A nanobody against a Chitinophagales cytochrome c domain

The surface this nanobody covers combines a mostly nonpolar stretch of helix with the loops and polar side chains around it. It belongs to a cytochrome c domain-containing protein from a Chitinophagales bacterium. All structures and effects on binding described here come from computer prediction, and none has been measured.

Target sequence: MKYLFVVACACLFFIGCSNDKTAMPAPKVLIEDTVISFSKDIVPILQVYCYGTGGQQCHVTNSNQGSNGDFTTCAGLIDKVNNGSLQSRVFSPSGGMPPSYSLGPTQIADTALQKLELWVNQGANCN

Starting nanobody: QVQLQESGGGLVQAGGSLRLSCAASGSTDDIYHVGWYRQAPGKEREQVAGIFSDGDTFYADSVKGRFTISRDNDTVYLQMNSLKPEDTAVYYCAALVYDEEAPNGYRWYWGQGTQVTVSS

Here is the predicted structure of the unmutated complex.
Amino acid sequence: MKYLFVVACACLFFIGCSNDKTAMPAPKVLIEDTVISFSKDIVPILQVYCYGTGGQQCHVTNSNQGSNGDFTTCAGLIDKVNNGSLQSRVFSPSGGMPPSYSLGPTQIADTALQKLELWVNQGANCN
Amino acid sequence: QVQLQESGGGLVQAGGSLRLSCAASGSTDDIYHVGWYRQAPGKEREQVAGIFSDGDTFYADSVKGRFTISRDNDTVYLQMNSLKPEDTAVYYCAALVYDEEAPNGYRWYWGQGTQVTVSS
């Protein structure tokens, strides 16, 4: 029984013909063994760094700081990934987020930043 | 499901030291972040230090070099050195905890607060 499918370009099988092709059974590569989950890994980062502290309501629904973007939903964060604002404001050292007037953190921890960057590079999935 | 109990507050002279403790009980294996927060009279509550489940830490600029956050099992400590009158506040610990029943998968739990008063 053959899944070669010389006739059928079944890209889901190991002898494929497309981009996920052939999908060689990928050996685990060092970084790609670590799939970043939006719900488990990104949400707590957003809550610590992006929602605000005390009476500051930043990247939440009905912000009282005039913040651009509501990150209580994955779609709201993805909008800023797609338009490049997340990358320019958070990943850039001069981007200014979290801001110096924050009543919470004014600098994102290196490991949290690395998780955000990796999540974006993996496709910013709502997983 | 998580309860937090602060202790260690009190009255201290400027330049002195205090150590705050935040003892967590309940479902403590799912704690992602523990923060120390403070609120002075007439001011907004601010976070002064935090520790993550991977051991990473951060500090507000106003306390860097003077305050140290650490964890031993289910107790998080805030060592406060070189205290100043402007450090006077009610100090709270709070934990962000994974809870699959919570609307966004995470829930905040807050302690009751402990008063720190630094006299000149």

Residues are numbered sequentially along each chain, without an antibody numbering scheme. At the start, the binder's three CDR loops surround target P44, Q47, V48 and Y49, with CDR2 also reaching target P105 and T111. The binder's framework lies against target T53, G55 and L103. Every replacement is in the binder, and each mutant is made from and compared with the working design, the best one so far.

1. Q: What does Y32N/H33Y do in CDR1? A: It is predicted to weaken binding. In the starting design, Y32 rests on target P44 and H33 on target V48. The mutant has no reliable pose, so its contacts are unknown. A polar asparagine may be a poor partner for the proline ring, but the two replacements cannot be judged separately.

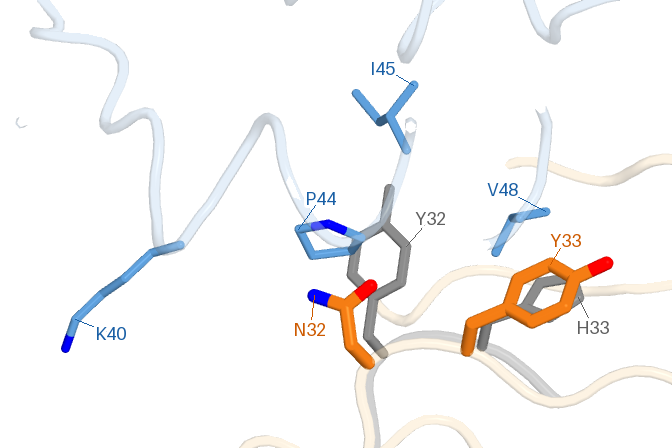
Y32N/H33Y near target P44 and V48, with old side chains in gray, new ones in orange and target residues in blue. These views use one predicted model apiece and draw its polar contacts as dashes; a bond that most other predictions lack is treated as absent in the text.

2. Q: How does F52Y/F58Q/N104H fare? A: It is predicted to bind far worse. In CDR2, F52 covers target V48 and Y49 and F58 covers target P105, while N104 in CDR3 only grazes the target. The mutant cannot be placed with confidence. Both CDR2 replacements bring polar groups to largely nonpolar contacts, which could be costly, though H104 may contribute too.

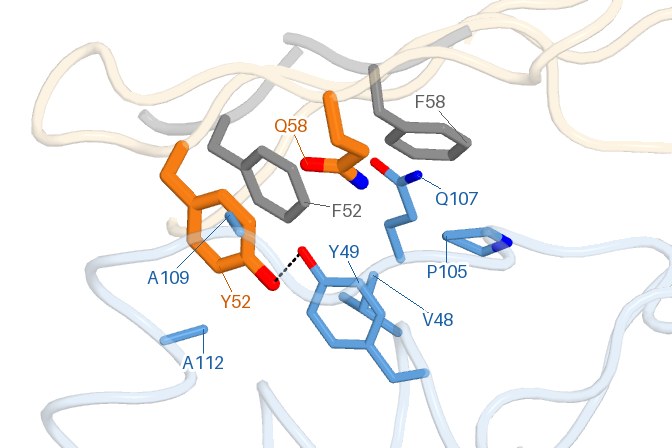
F52Y and F58Q near target V48, Y49 and P105.

3. Q: What happens with Y32L/N104S/W108Y? A: Predicted binding weakens sharply. The replacements remove the Y32 ring from target P44 and the tryptophan that hydrogen-bonds to target Q47. Tyrosine can also donate a hydrogen bond, but from a different position. With no dependable pose, it is unclear which replacement matters most.

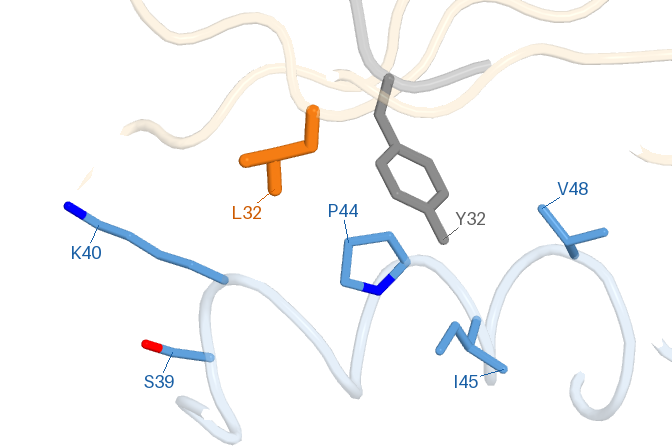
Y32L near target K40, P44 and V48.

4. Q: What is the effect of Y32A/F58L/E101D? A: This mutant is predicted to bind better and becomes the working design. A32 still touches target P44, and L58 keeps target P105 while adding Y49. Position 101 has no lasting contact before or after. Elsewhere, binder F52 gains target P44 and I45. Binder D54 and D56 lose their hydrogen bonds to target T111, and D54 forms a salt bridge with target K115. Smaller side chains may let the binder settle differently on the helix, but the credit belongs to the set.

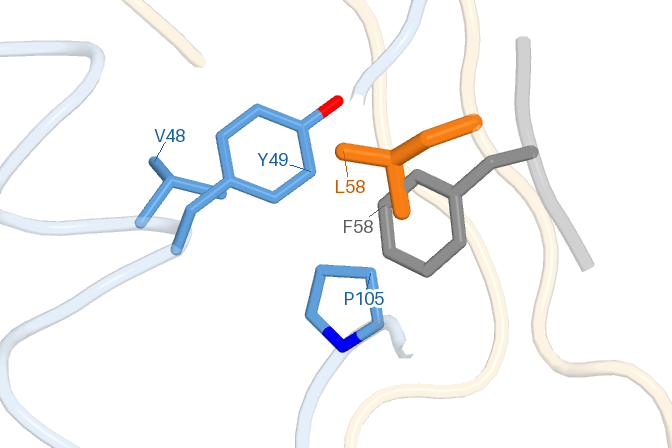
F58L near target V48, Y49 and P105.

5. Q: What comes of H33Y/F52M? A: The pair is predicted to strengthen binding and is carried forward. Y33 lies on target V48, as histidine did. M52 keeps target P44 but gives up the phenylalanine's contacts with I45, V48 and Y49, while binder Q47 gains target G104. A flexible methionine may leave room for the larger ring at 33, though the contacts do not clearly explain the gain. H33Y also appears in mutant 1, so its value may depend on its neighbors.

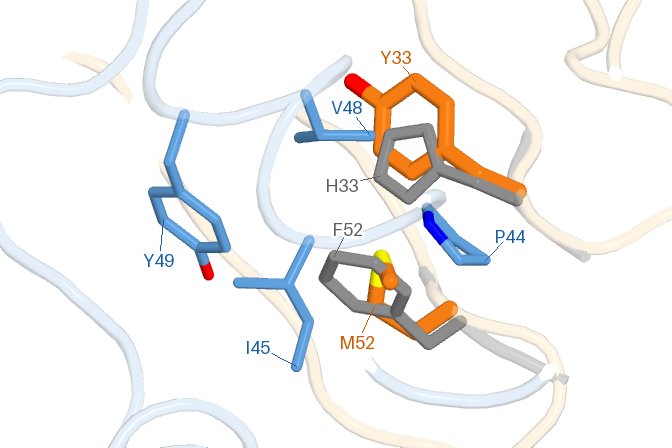
F52M and H33Y near target P44, I45, V48 and Y49.

6. Q: What does N104G do on its own? A: Predicted binding is about the same, and the working design keeps N104. The asparagine only brushes target V43, Q47, Y51 and T72, and glycine stays marginally in touch with V43 and Q47. This side chain seems to contribute little.

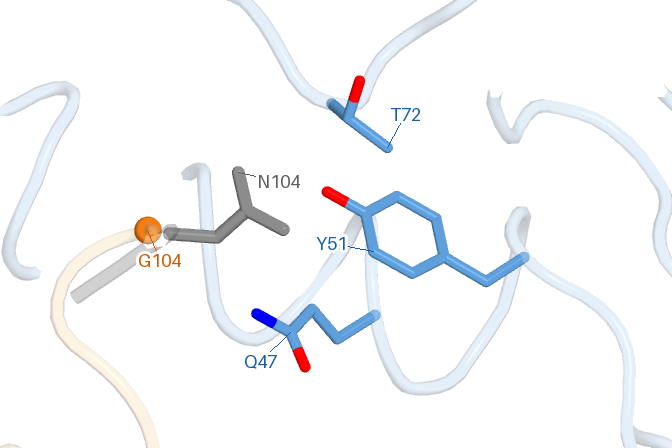
N104G near target Q47, Y51 and T72.

7. Q: And N104D/W108N? A: This mutant is predicted to bind much worse. W108 both lies against target Q47 and hydrogen-bonds to it, and the much shorter asparagine is unlikely to do both. No convincing pose emerges. Since the side chain at 104 appears dispensable, suspicion falls on losing the tryptophan, although adding a charge at 104 could also hurt.

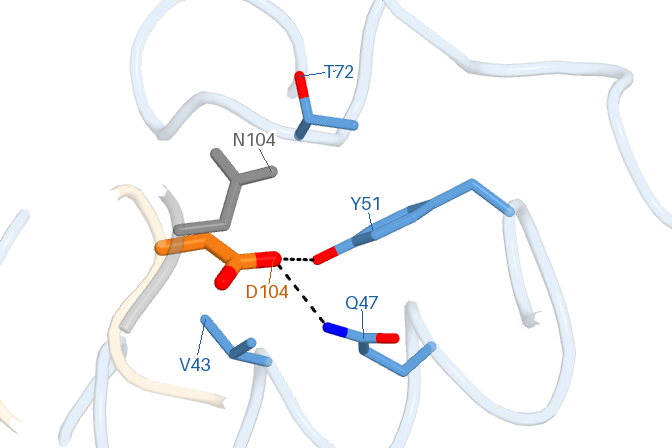
N104D near target V43, Q47, Y51 and T72.

8. Q: How does Y33W/Y106L compare? A: It is predicted to weaken binding greatly. The binder adopts a different pose, with position 33 moving from target V48 to target G104 and P105. In CDR3, Y106 covers target V43 and P44 and hydrogen-bonds to the backbone of target S39, whereas L106 sits on target Q47 and V48. Losing the tyrosine's anchorage, adding bulk at 33, or both may displace the binder.

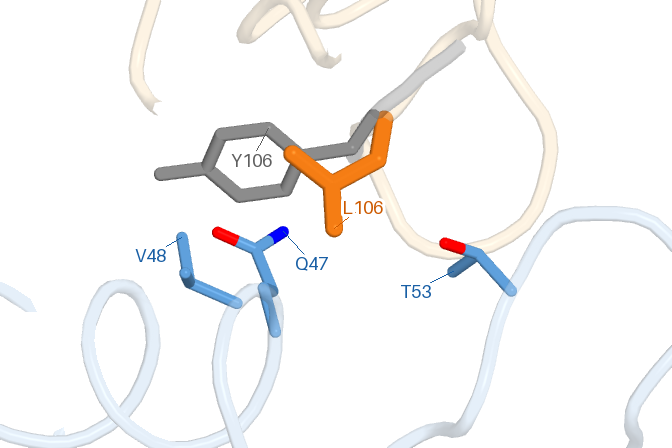
Y106L near target Q47, V48 and T53, with the two binders superimposed.

9. Q: What follows from L58Y/N104G? A: The prediction is for far worse binding. Y58 keeps target P105 and adds packing and a backbone hydrogen bond at target G104, but loses the leucine's contact with target Y49. Binder K64 also loses its hydrogen bond to target Q107. G104 in the binder barely reaches the target and makes little difference alone, which points to L58Y. Position 58 seems to prefer a wholly nonpolar side chain, even over a new hydrogen bond.

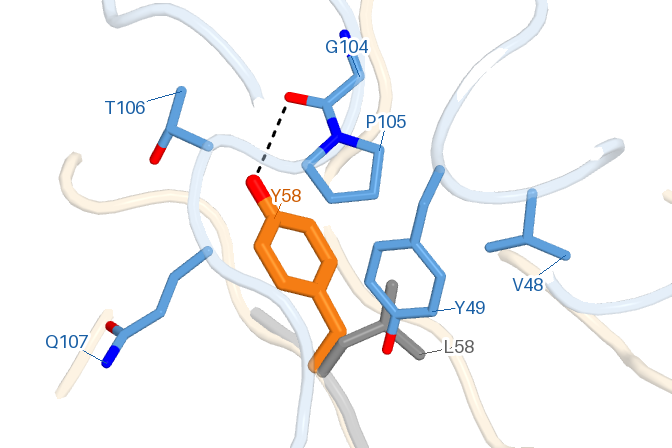
L58Y near target Y49, G104, P105 and Q107.

10. Q: What does Y33F/D56Y do? A: A large loss of binding is predicted. F33 still lies on target V48. D56 sits against target T111 and hydrogen-bonds to the backbone of target A112, whereas Y56 instead touches target A109. Binder M52 loses target P44, and binder D54 trades its salt bridge for a hydrogen bond to target T111. Aspartate suits exposed backbone NH groups, so its loss is a plausible cause, though Y33F is not excluded.

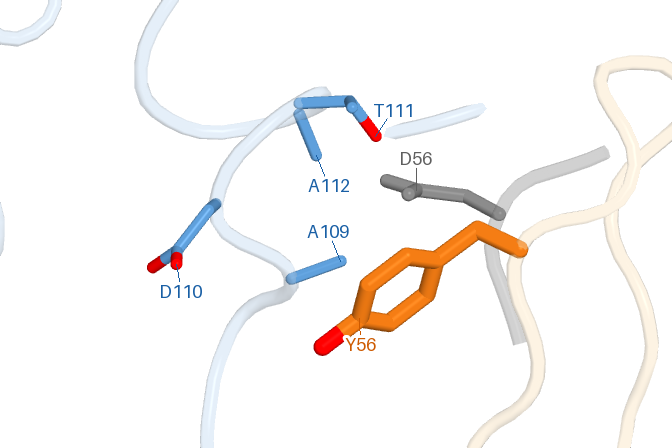
D56Y near target A109, D110, T111 and A112.

11. Q: What is the effect of the charge reversal R107E? A: It leaves predicted binding essentially unchanged and is not kept. Although position 107 lies between two contacting residues of CDR3, neither arginine nor glutamate steadily touches the target, which probably explains the indifference.

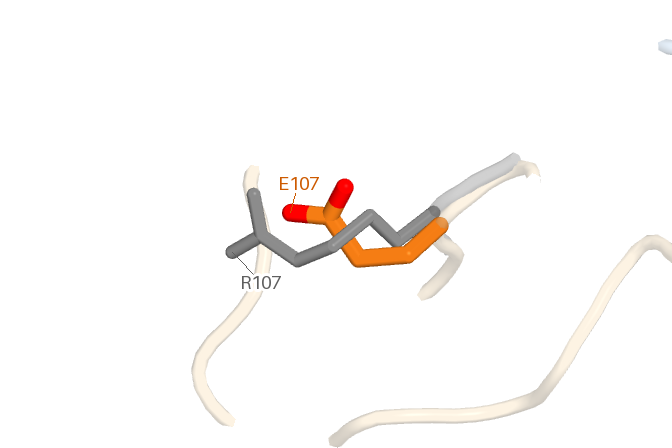
R107E, with no target residue close enough to be drawn.

12. Q: How does D54Q/L96V fare? A: It is predicted to bind about as well as the working design, which stays. Q54 rests on target T111 in place of the salt bridge to target K115. In CDR3, L96 touches target P44 and Q47, while V96 touches Q47 and V48. The pose shifts: binder Y33, Y37 and M52 gain target P105, G104 and Y49, respectively, while binder A32 leaves target P44 and binder E44 leaves target G55 and L103. Gains and losses appear to balance.

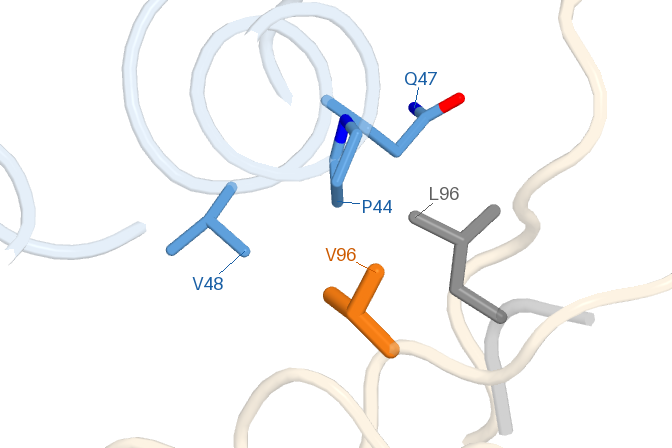
L96V near target P44, Q47 and V48.

13. Q: What about D54S/L96V? A: Again, no real change in binding is predicted, and the mutant is set aside. S54 touches and hydrogen-bonds to target T111, while V96 and the shifted pose show the same exchanges as in mutant 12. The shared valine may drive that shift. At least alongside it, the salt bridge to target K115 seems dispensable.

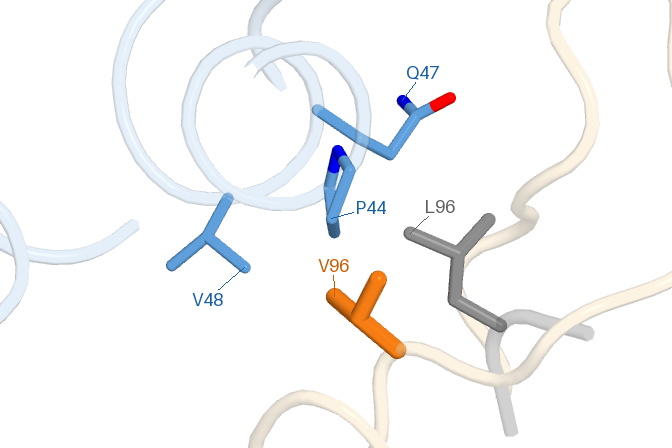
L96V in this mutant, near target P44, Q47 and V48.

14. Q: What happens with Y33F/Y106K? A: The pair is predicted to bind far worse, and its position on the target is uncertain. Position 33 loses only a hydroxyl. At 106, a flexible, charged chain replaces the ring that covers target V43 and P44, close to the positive target K40. Lysine looks the poorer match, but Y33F also occurs in mutant 10 and cannot be cleared.

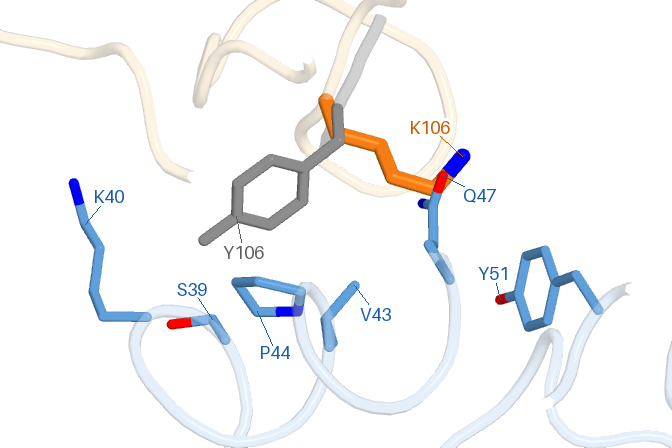
Y106K near target S39, K40, V43 and P44, with the two binders superimposed.

15. Q: What does Y98D do in CDR3? A: Binding is predicted to hold roughly steady, so Y98 stays. The tyrosine lies against target K40, and aspartate forms a salt bridge with the same lysine. Exposed charges give up favorable contacts with water when they pair, which may be why the bridge does no better than the ring.

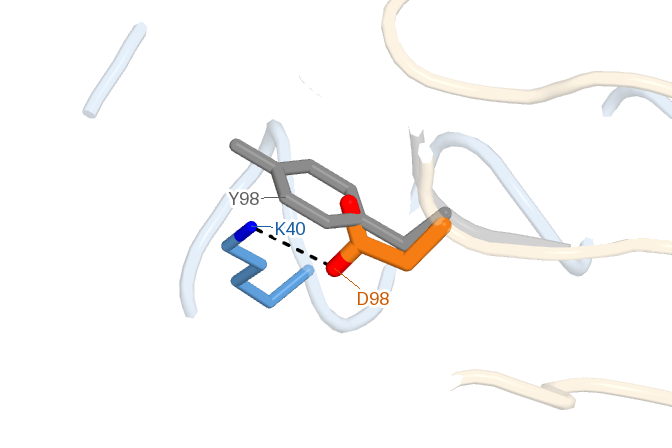
Y98D beside target K40.

16. Q: How does L58R/Y106W/W108L compare? A: It is predicted to weaken binding severely, and no trustworthy pose is found. R58 brings a charge to the position that meets target Y49 and P105. W106 lacks the tyrosine's hydroxyl, a likely partner for the backbone of target S39, and L108 has no side-chain group to hydrogen-bond with target Q47. Any of these could be responsible.

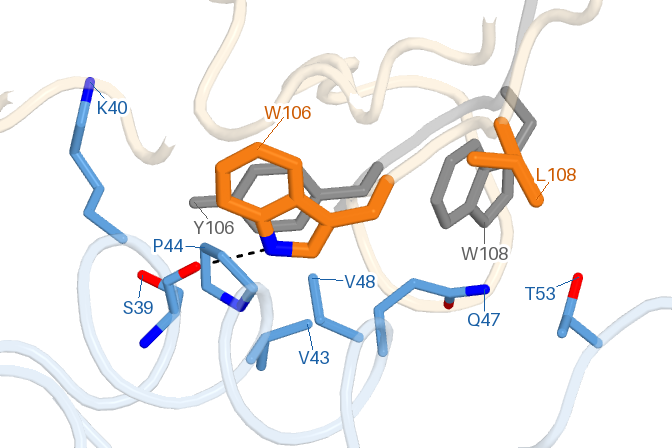
Y106W and W108L near target S39, V43, P44 and Q47.

17. Q: What comes of A32L/A102S/N104D? A: Much worse binding is predicted. Beforehand, A32 touches target P44, A102 has no lasting contact and N104 is marginal. The mutant's contacts cannot be read reliably. Branched leucine might fit poorly beside the proline, but the larger tyrosine is accommodated at the start, so size alone is no explanation. N104D, shared with mutant 7, is also suspect.

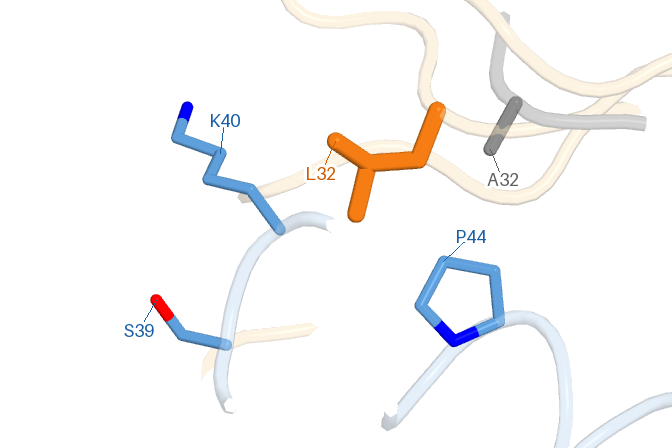
A32L near target S39, K40 and P44.

18. Q: What does T57I do in CDR2? A: It is predicted to strengthen binding and becomes the working design. T57 just brushes target A109, and I57 has no steady contact at all. Binder D54 gains packing on target T111, while binder K64 loses its hydrogen bond to target Q107. These contacts do not explain the gain. Isoleucine may act indirectly, steadying the strand that carries D56 and L58.

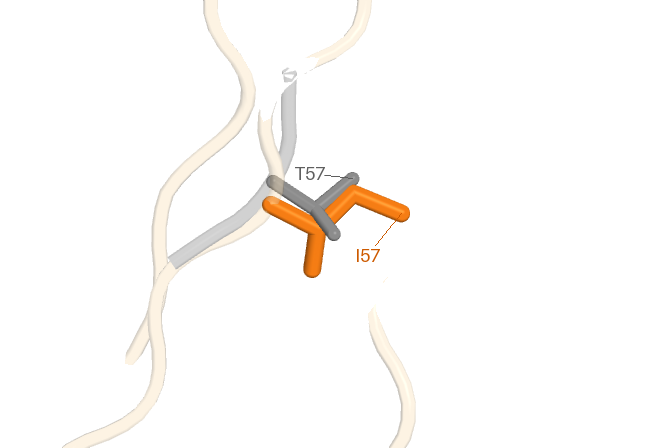
T57I, with no target residue near enough to be shown.

The best design overall carries Y32A/H33Y/F52M/T57I/F58L/E101D. It has a confidently modelled interface and is predicted to bind far better than the starting nanobody.

Its sequence: QVQLQESGGGLVQAGGSLRLSCAASGSTDDIAYVGWYRQAPGKEREQVAGIMSDGDILYADSVKGRFTISRDNDTVYLQMNSLKPEDTAVYYCAALVYDEDAPNGYRWYWGQGTQVTVSS

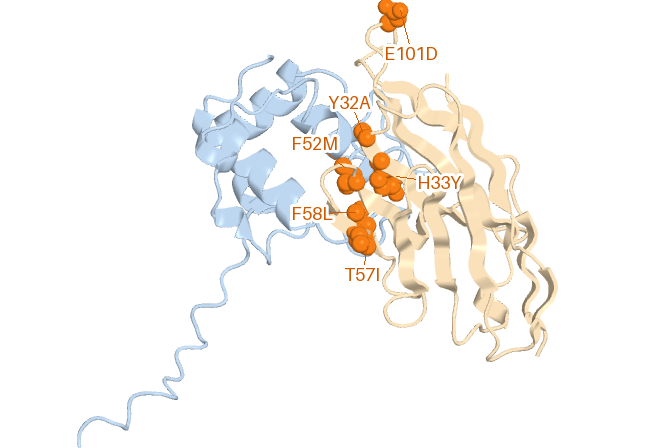
The whole final complex, with the target in pale blue, the binder in pale orange and side chains that differ from the start as orange spheres.

For this target, the predictions favor close nonpolar cover of the helix, with hydrogen bonds around it. Binder A32, Y33, M52 and L96 cover target P44 and V48, and the wholly nonpolar L58 spans target Y49 and P105. They also favor keeping two aromatic hydrogen-bond donors: binder Y106, on target V43, P44 and the backbone of S39 and K40, and binder W108, on target Q47. Every mutant lacking either is predicted to bind far worse, though each carries other replacements too. Binder D56 offers a short acidic side chain to target T111 and A112, and isoleucine is favored next door at 57. The framework contacts of binder Y37, E44, E46 and Q47, including a backbone hydrogen bond to target L103, remain in place but are untested.

There is more freedom at binder 54 and 96, changed together, and at 98 and 107, while 104 accepts glycine. The predictions argue against polar or charged side chains at 58 and against replacing Y106 or W108. Less firmly, they discourage a bulky ring at 56, leucine at 32 and aspartate at 104. A new salt bridge or hydrogen bond does not by itself bring better predicted binding.